Scientist: How does a nanobody grip a patch of helix and loop that offers alanines, glutamines and a methionine, but no charged side chains? That is the problem on the energy transducer TonB from an unclassified Acidocella, and our sequence may cover just one domain.

The target is: PSADQLGLFRQSMRDAVQAVANQVYPAAAQMAGQSGAAEVTFTYDNGQVTGIALSRSSGYPLLDQAALQAARIAHYPMPPQGFAGRVYSVTVEVIFRAAATSVDGD

The starting nanobody is: QVQLQESGGGLVQPGGSLTLSCAASGYTGMLEVTGWFRQAPGKENEGVAAIPKSDTGPTYADSVKGRFTISRDNAKDTVYLRMNSLKPEDTAIYYCASSKDYPGFNQDKFYWGQGTQVTVSS

Folding the sequences together gives this model.
């Protein structure tokens, strides 16, 4: 497999984790105005991940915990053709960015 | 059904103090975290402080650390925000908010109060 294909594959895994992170941004962290990024490393094997560990803290325990959870429950893409049957070590940055929340539950 | 009622807002001089209260009523047993947001005119809503029901302790926005203290009186189902050393930039409508999920793994909306105005001006 080419370096371009590997890069796109790794990007797709980051995107899968980030999609979940956006959904699990802790309420307490939002209420306290906490934002930032954590780095998570895991082993990827044919759509499944193991060995999930925090490799760089966001500085906020709530965000770190959420990043680990996002990596645990993300829906990872299947390997592209030619990558099946291999095990990968993957590191992704998980971003928690403050977003406007609805006042009054409009 | 859960209702949140804020009180304690008002006009105060720079350097002054106020304490806001958020009284919860209804089925409050499911609430796991309560906190405060604020919205100044023309600005986005921002988180100020949160206090979980558990023993993990309160969290604060960097802009208010050391000046604001959030606390809970479980017997009254009331959360307080003690605001000291107030500055004009603290002027905003302060909204109490609460969530039944901690640390927040859900798509549920926050329960919101009606808001209480805090104005810091000479």
């Amino acid at each position: 497999p080419s370096a371009d294909q590997l890069g796109l594959f790794r990007q797709s895994m980051r995107d899968a984790v980030q999609a979940v992170a956006n959904q699990v941004y802790p309420a307490a962290a939002q209420m306290a105005g906490q934002s930032g990024a954590a780095e998570v490393t895991f082993t990827y094997d044919n759509g499944q991940v193991t060995g999930i560990a925090l490799s760089r803290s966001s500085g906020y325990p709530l965000l770190d915990q959420a990043a680990l959870q996002a990596a645990r429950i993300a829906h990872y893409p299947m390997p592209p053709q030619g990558f099946a049957g291999r095990v990968y070590s993957v590191t992704v940055e998980v971003i928690f960015r403050a977003a406007a929340t609805s006042v009054d539950g409009d | 059904q859960v209702q949140l009622q804020e009180s304690g807002g008002g006009l105060v001089q720079p350097g002054g103090s106020l304490t806001l209260s958020c009284a919860a009523s209804g089925y409050t047993g499911m609430l796991e975290v309560t906190g405060w947001f604020r919205q100044a005119p023309g600005k986005e809503n921002e988180g100020v402080a949160a206090i979980p029901k558990s023993d993990t302790g309160p969290t604060y926005a960097d802009s208010v650390k050391g000046r604001f203290t959030i606390s809970r009186d479980n017997a009254k189902d009331t959360v307080y925000l003690r605001m000291n050393s107030l500055k004009p930039e603290d002027t905003a409508i302060y909204y109490c908010a609460s969530s039944k999920d901690y640390p927040g793994f859900n798509q549920d909306k926050f329960y919101w109060g009606q808001g209480t105005q805090v104005t810091v001006s000479s």

Colleague: The structures and outcomes here are all computed, with binding judged by a model rather than measured. Numbering runs sequentially along each chain, not by an antibody scheme. At the start, the binder's V33, F37, A50 and F110 gather around target M31, while its CDR3 loop lies against target A27 and A28. Each variant is compared with the incumbent, the best design so far.

Scientist: What about D55S in CDR2? The aspartate has no lasting contact with the target.

Colleague: It ranks about the same. Serine makes no lasting contact either, so the charge here seems unimportant.

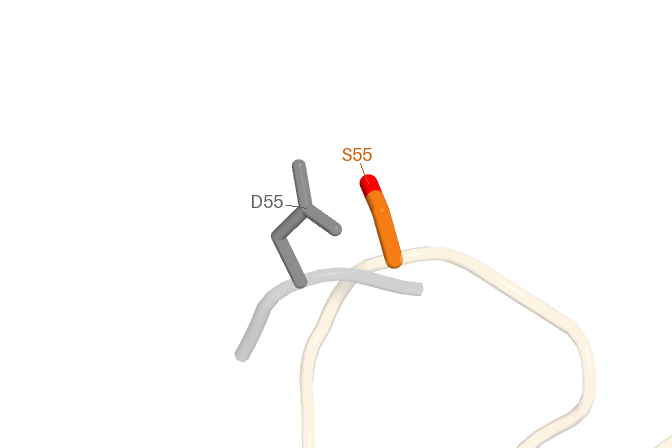
D55S, with no target residue near enough to draw; close-ups show the old side chain gray, the new one orange and target residues blue. Dashes in these pictures mark polar contacts in a single prediction; the discussion ignores those that don't recur across predictions.

Scientist: And F110Q in CDR3, where the ring rests on target A27, Q30 and M31?

Colleague: That is expected to be a weaker binder. The glutamine cannot be placed reliably, but a flexible amide is probably a poor substitute for a broad nonpolar face.

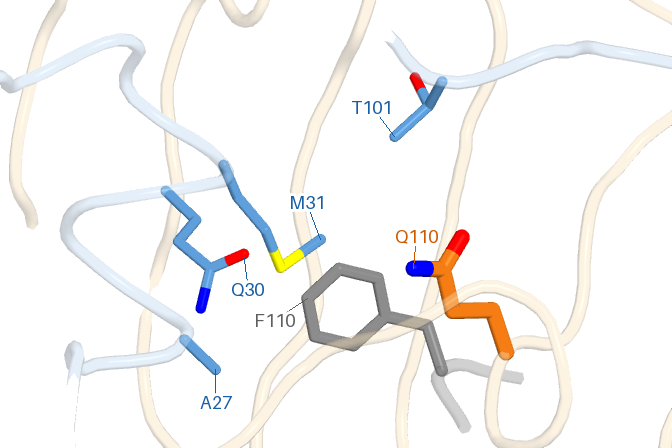
F110Q beside target A27, Q30, M31 and T101.

Scientist: T34 in CDR1 only grazes target M31. What does T34S do?

Colleague: The ranking holds level. The serine's position is uncertain, though threonine's methyl group apparently contributes little.

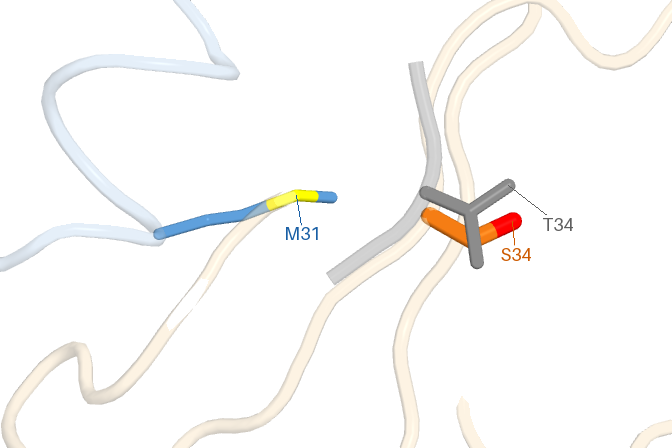
T34S beside target M31.

Scientist: How does N106S fare? That CDR3 asparagine just brushes target Q23.

Colleague: There is no real change. The modelled arrangement is unreliable, but the amide seems dispensable.

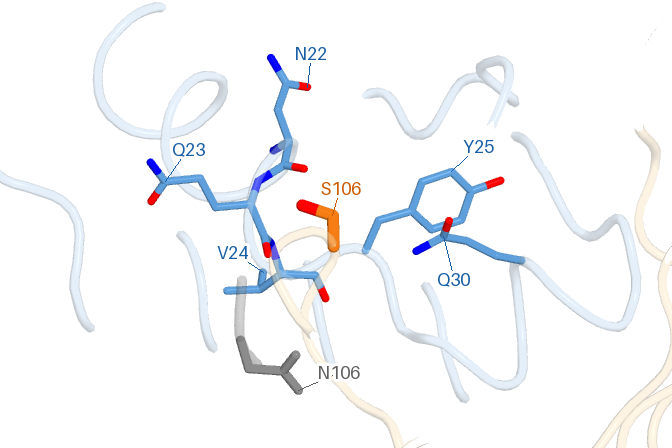
N106S, laid onto the earlier design's pose, near target N22, Q23, V24, Y25 and Q30.

Scientist: V33 in CDR1 sits against target A28 and M31. What happens with V33Y?

Colleague: It ranks worse. No trustworthy structure emerges, so I can only infer that tyrosine crowds a space that valine fits.

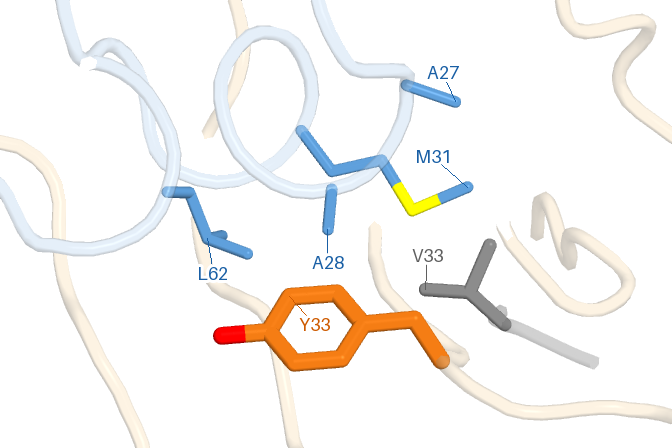
V33Y among target A27, A28, M31 and L62.

Scientist: Take A97I, at the base of CDR3. The alanine hardly reaches target M31.

Colleague: It ranks alongside the incumbent. Isoleucine does pack against M31, but perhaps that methionine is already well covered.

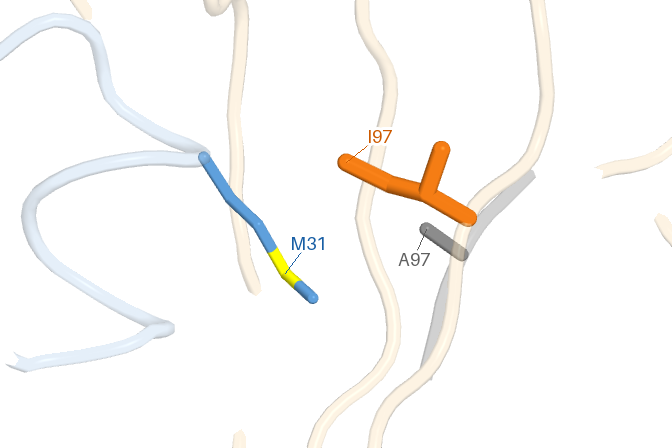
A97I beside target M31.

Scientist: What of F110S, replacing the ring that covers target A27, Q30 and M31?

Colleague: Weaker binding is predicted. The geometry is uncertain, but together with glutamine, serine suggests that this position needs a sizeable hydrophobic surface.

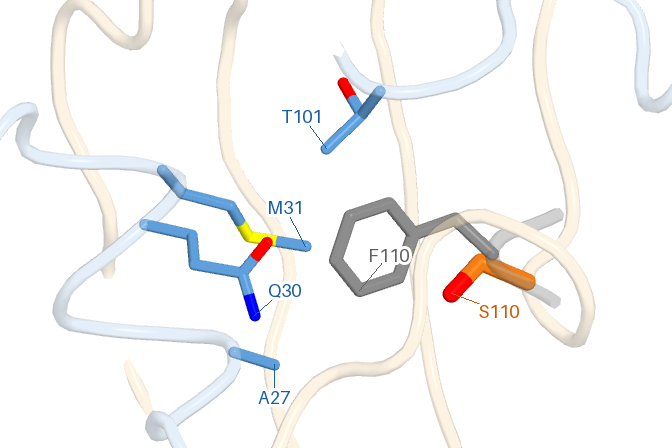
F110S, laid onto the earlier design's pose, near target A27, Q30, M31 and T101.

Scientist: S99 in CDR3 lightly touches target A27 and M31. And S99R?

Colleague: It comes out about even. Arginine hydrogen-bonds to the backbone of target Y25 and leans on A27, while binder F110 picks up target T101. The cost of confining a long, charged side chain may cancel those gains.

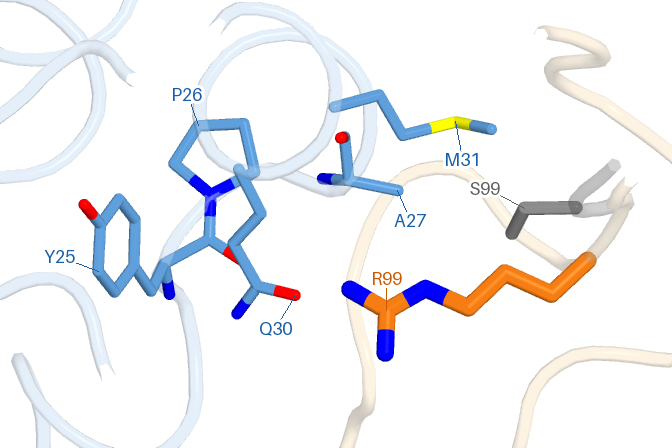
S99R near target Y25, P26, A27, Q30 and M31.

Scientist: In CDR2, T59 skims target A28, A32, Q34 and L62. What does T59H give?

Colleague: It ranks far better and becomes the incumbent. Histidine packs against target L62, and binder Y60 gains a backbone hydrogen bond with target Q34. The ring probably spans a gap that threonine leaves open.

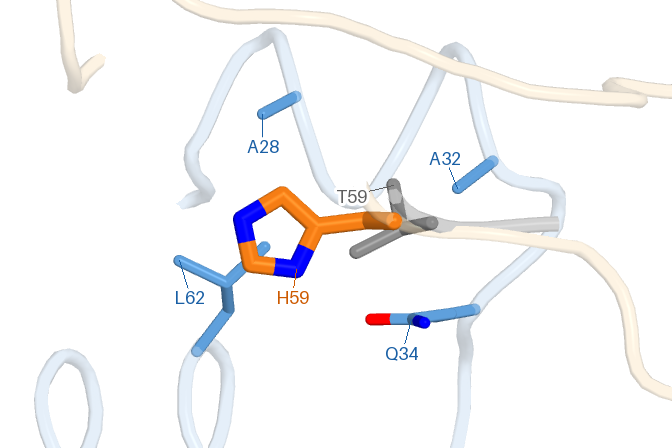
T59H among target A28, A32, Q34 and L62.

Scientist: With H59 in place, how about F110W? The phenylalanine still lies on target A27, Q30 and M31.

Colleague: The ranking is essentially unchanged. Tryptophan covers the same residues, so a larger aromatic seems tolerable in this setting. Nearby, binder Y102 shifts from target A28 to P26, binder P103 leaves P26, and binder W112 leaves target T101.

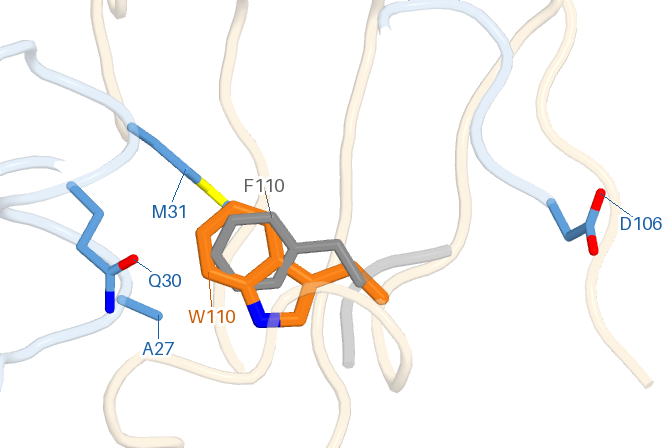
F110W near target A27, Q30, M31 and D106.

Scientist: And H59F, where the histidine rests on target L62?

Colleague: It ties, roughly, so H59 stays. Phenylalanine packs on target L62 and A28, while binder Y60 loses its bond to target Q34 and binder P103 loses target P26. That suggests a ring against the leucine matters more than histidine's polarity or the neighboring hydrogen bond.

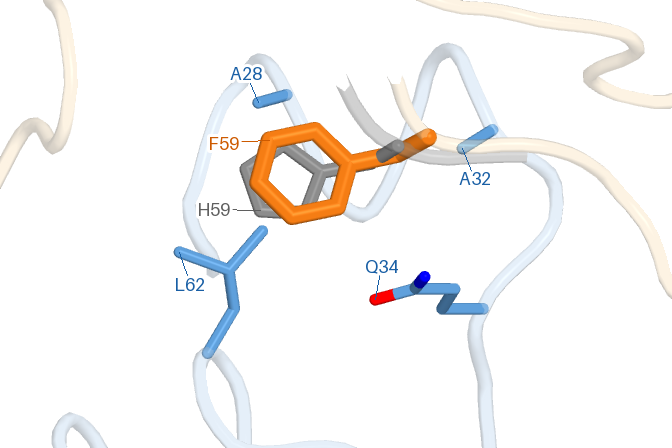
H59F among target A28, A32, Q34 and L62.

Scientist: G35 in CDR1 makes only glancing contact with target M31. What about G35Y?

Colleague: This variant is expected to be a far weaker binder. Its structure is doubtful, but glycine may leave the room that M31 occupies, and tyrosine would fill it.

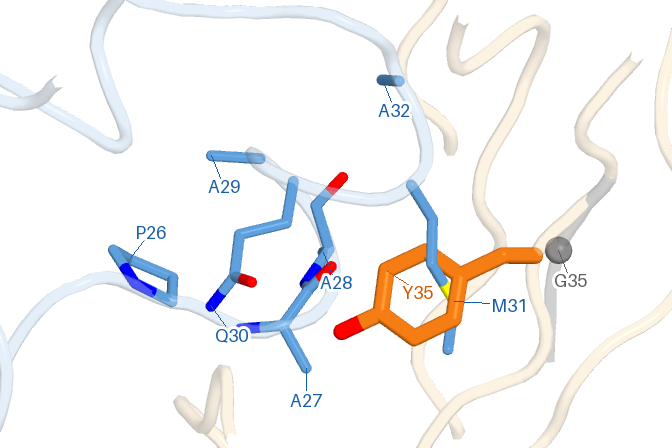
G35Y, laid onto the earlier design's pose, against target P26 through A32, including M31.

Scientist: The binder's D101, in CDR3, just grazes target A27. Does D101T matter?

Colleague: It ranks much the same. Threonine grazes A27 too, and binder P103 slips off target P26. The carboxylate seems to add little.

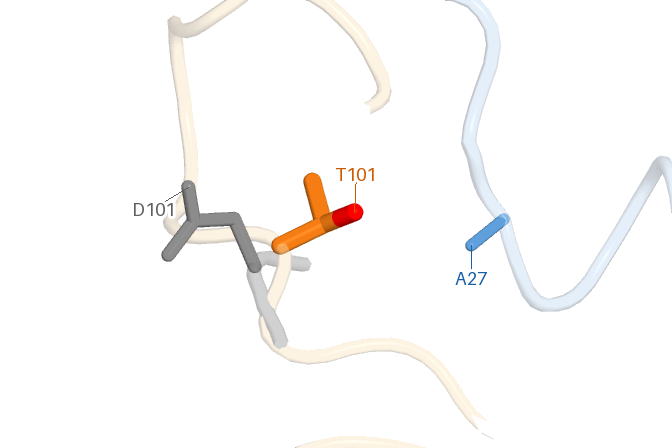
D101T beside target A27.

Scientist: G104 in CDR3 passes lightly along target Q23 through A27. What does G104N do?

Colleague: It ranks better, and this design with H59 and N104 is now the incumbent. Asparagine hydrogen-bonds to the backbone of target N22 and packs on Q23. Binder D101 gains a backbone-to-backbone bond with target A27, and binder Y102 moves from target A28 to V24 and P26. Binder P103 gives up target P26, and binder Y60 its bond to target Q34. I infer that the short amide anchors the loop in a more favorable position.

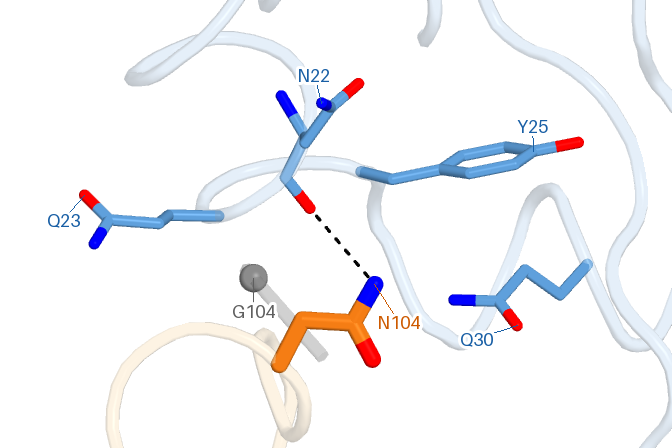
G104N near target N22, Q23, Y25 and Q30, with the old binder laid onto the new pose.

Scientist: Y102 in CDR3 now lies on target V24 and P26. How does Y102W compare?

Colleague: It is expected to bind more weakly. Tryptophan finds no stable contact, binder D101 and P103 lose target A27, and N104 loses its bond to target N22. The larger ring seems to unseat the loop.

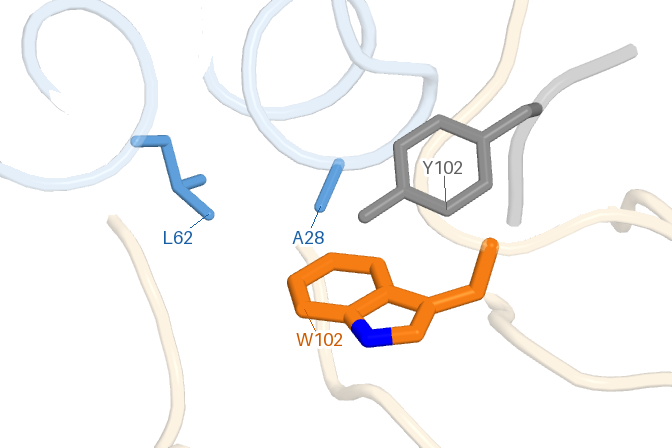
Y102W near target A28 and L62, with the old binder laid onto the new pose.

Scientist: What about F110W on this incumbent, with phenylalanine again on target A27, Q30 and M31?

Colleague: Here it ranks worse. Tryptophan keeps those contacts, but binder F37 loses target Q30, binder D101 its bond to target A27, and Y102 its hold on target V24. The repositioned CDR3 may have less room for bulk that was harmless before.

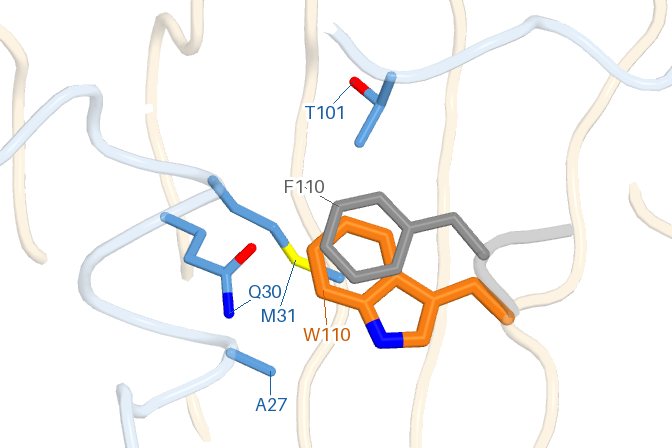
F110W near target A27, Q30, M31 and T101.

Scientist: And G35R, at the glycine that brushes target M31?

Colleague: It ranks far worse, with no dependable placement for the arginine. Since an aromatic and a charged side chain fare alike, size is the likely cause, although small replacements are untested.

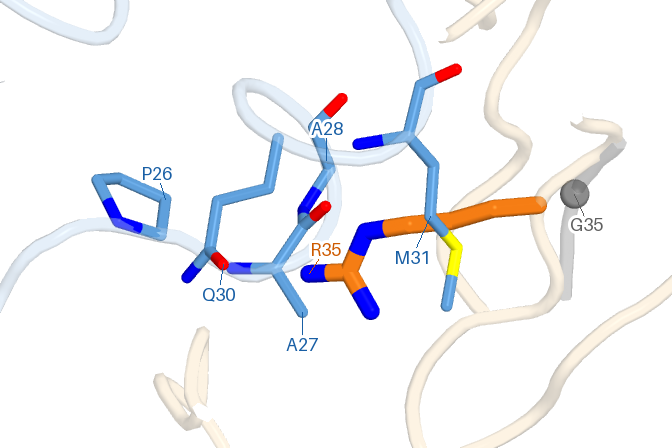
G35R, laid onto the earlier design's pose, near target P26, A27, A28, Q30 and M31.

Scientist: S99 still only skims target A27 and M31. What happens with S99K?

Colleague: A far weaker binder is predicted. Lysine packs on target A27, and binder Y60 regains its bond to target Q34. However, binder D101 and P103 lose A27, and N104 loses its bond to target N22. Arginine is tolerated before H59 and N104 arrive, so the trouble may be a long side chain disturbing this particular loop arrangement.

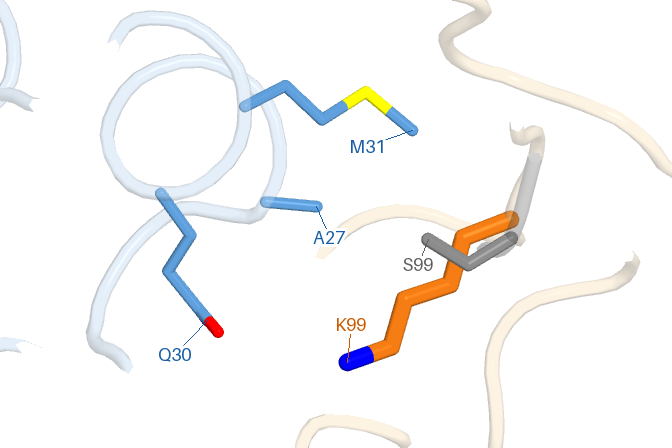
S99K near target A27, Q30 and M31.

Scientist: And S99N, at that same serine by target A27 and M31?

Colleague: That ranks worse. Asparagine scarcely touches M31. Binder F105 gains packing on target Q30, but binder W112 leaves target T101, and N104 again loses its bond to target N22. Even modest growth here seems to disturb that anchor.

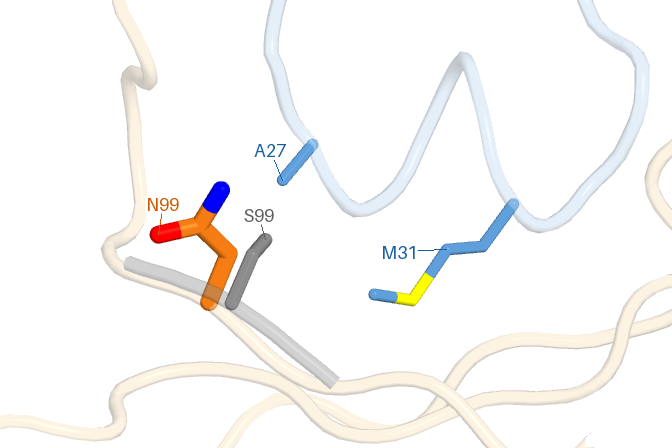
S99N near target A27 and M31.

Scientist: So which design comes out on top?

Colleague: T59H+G104N, which ranks far better than the start, with moderate confidence in its predicted interface.

Its sequence is: QVQLQESGGGLVQPGGSLTLSCAASGYTGMLEVTGWFRQAPGKENEGVAAIPKSDTGPHYADSVKGRFTISRDNAKDTVYLRMNSLKPEDTAIYYCASSKDYPNFNQDKFYWGQGTQVTVSS

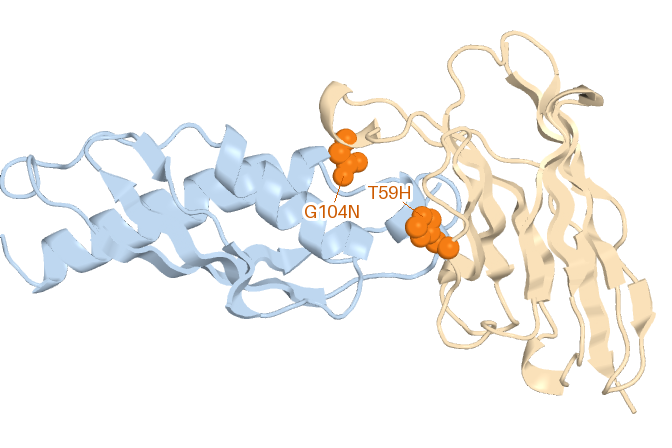
The whole final complex, with the target pale blue, the binder pale orange and the side chains that differ from the start as orange spheres.

Scientist: What does this target want from a binder?

Colleague: The predictions favor a snug, mostly nonpolar cradle for target M31, formed by binder V33, F37, A50 and F110. The framework adds backbone bonds from V48 and A49 to target M31 and from A61 to target A32, along with a hydrogen bond from D62 to target Y60 and packing of W112 on target T101 and V103.

On one flank, they favor a ring at binder position 59, histidine or phenylalanine, against target L62. On the other, they favor asparagine at 104 reaching the backbone of target N22, with tyrosine at 102 lying on target V24 and P26. Binder positions 34, 55, 97, 101 and 106 appear indifferent to the swaps tried.

They disfavor bulk at binder positions 33 and 35, and glutamine or serine at 110. Once N104 is present, they also disfavor tryptophan at 102 or 110, and lysine or asparagine in place of the small serine at 99.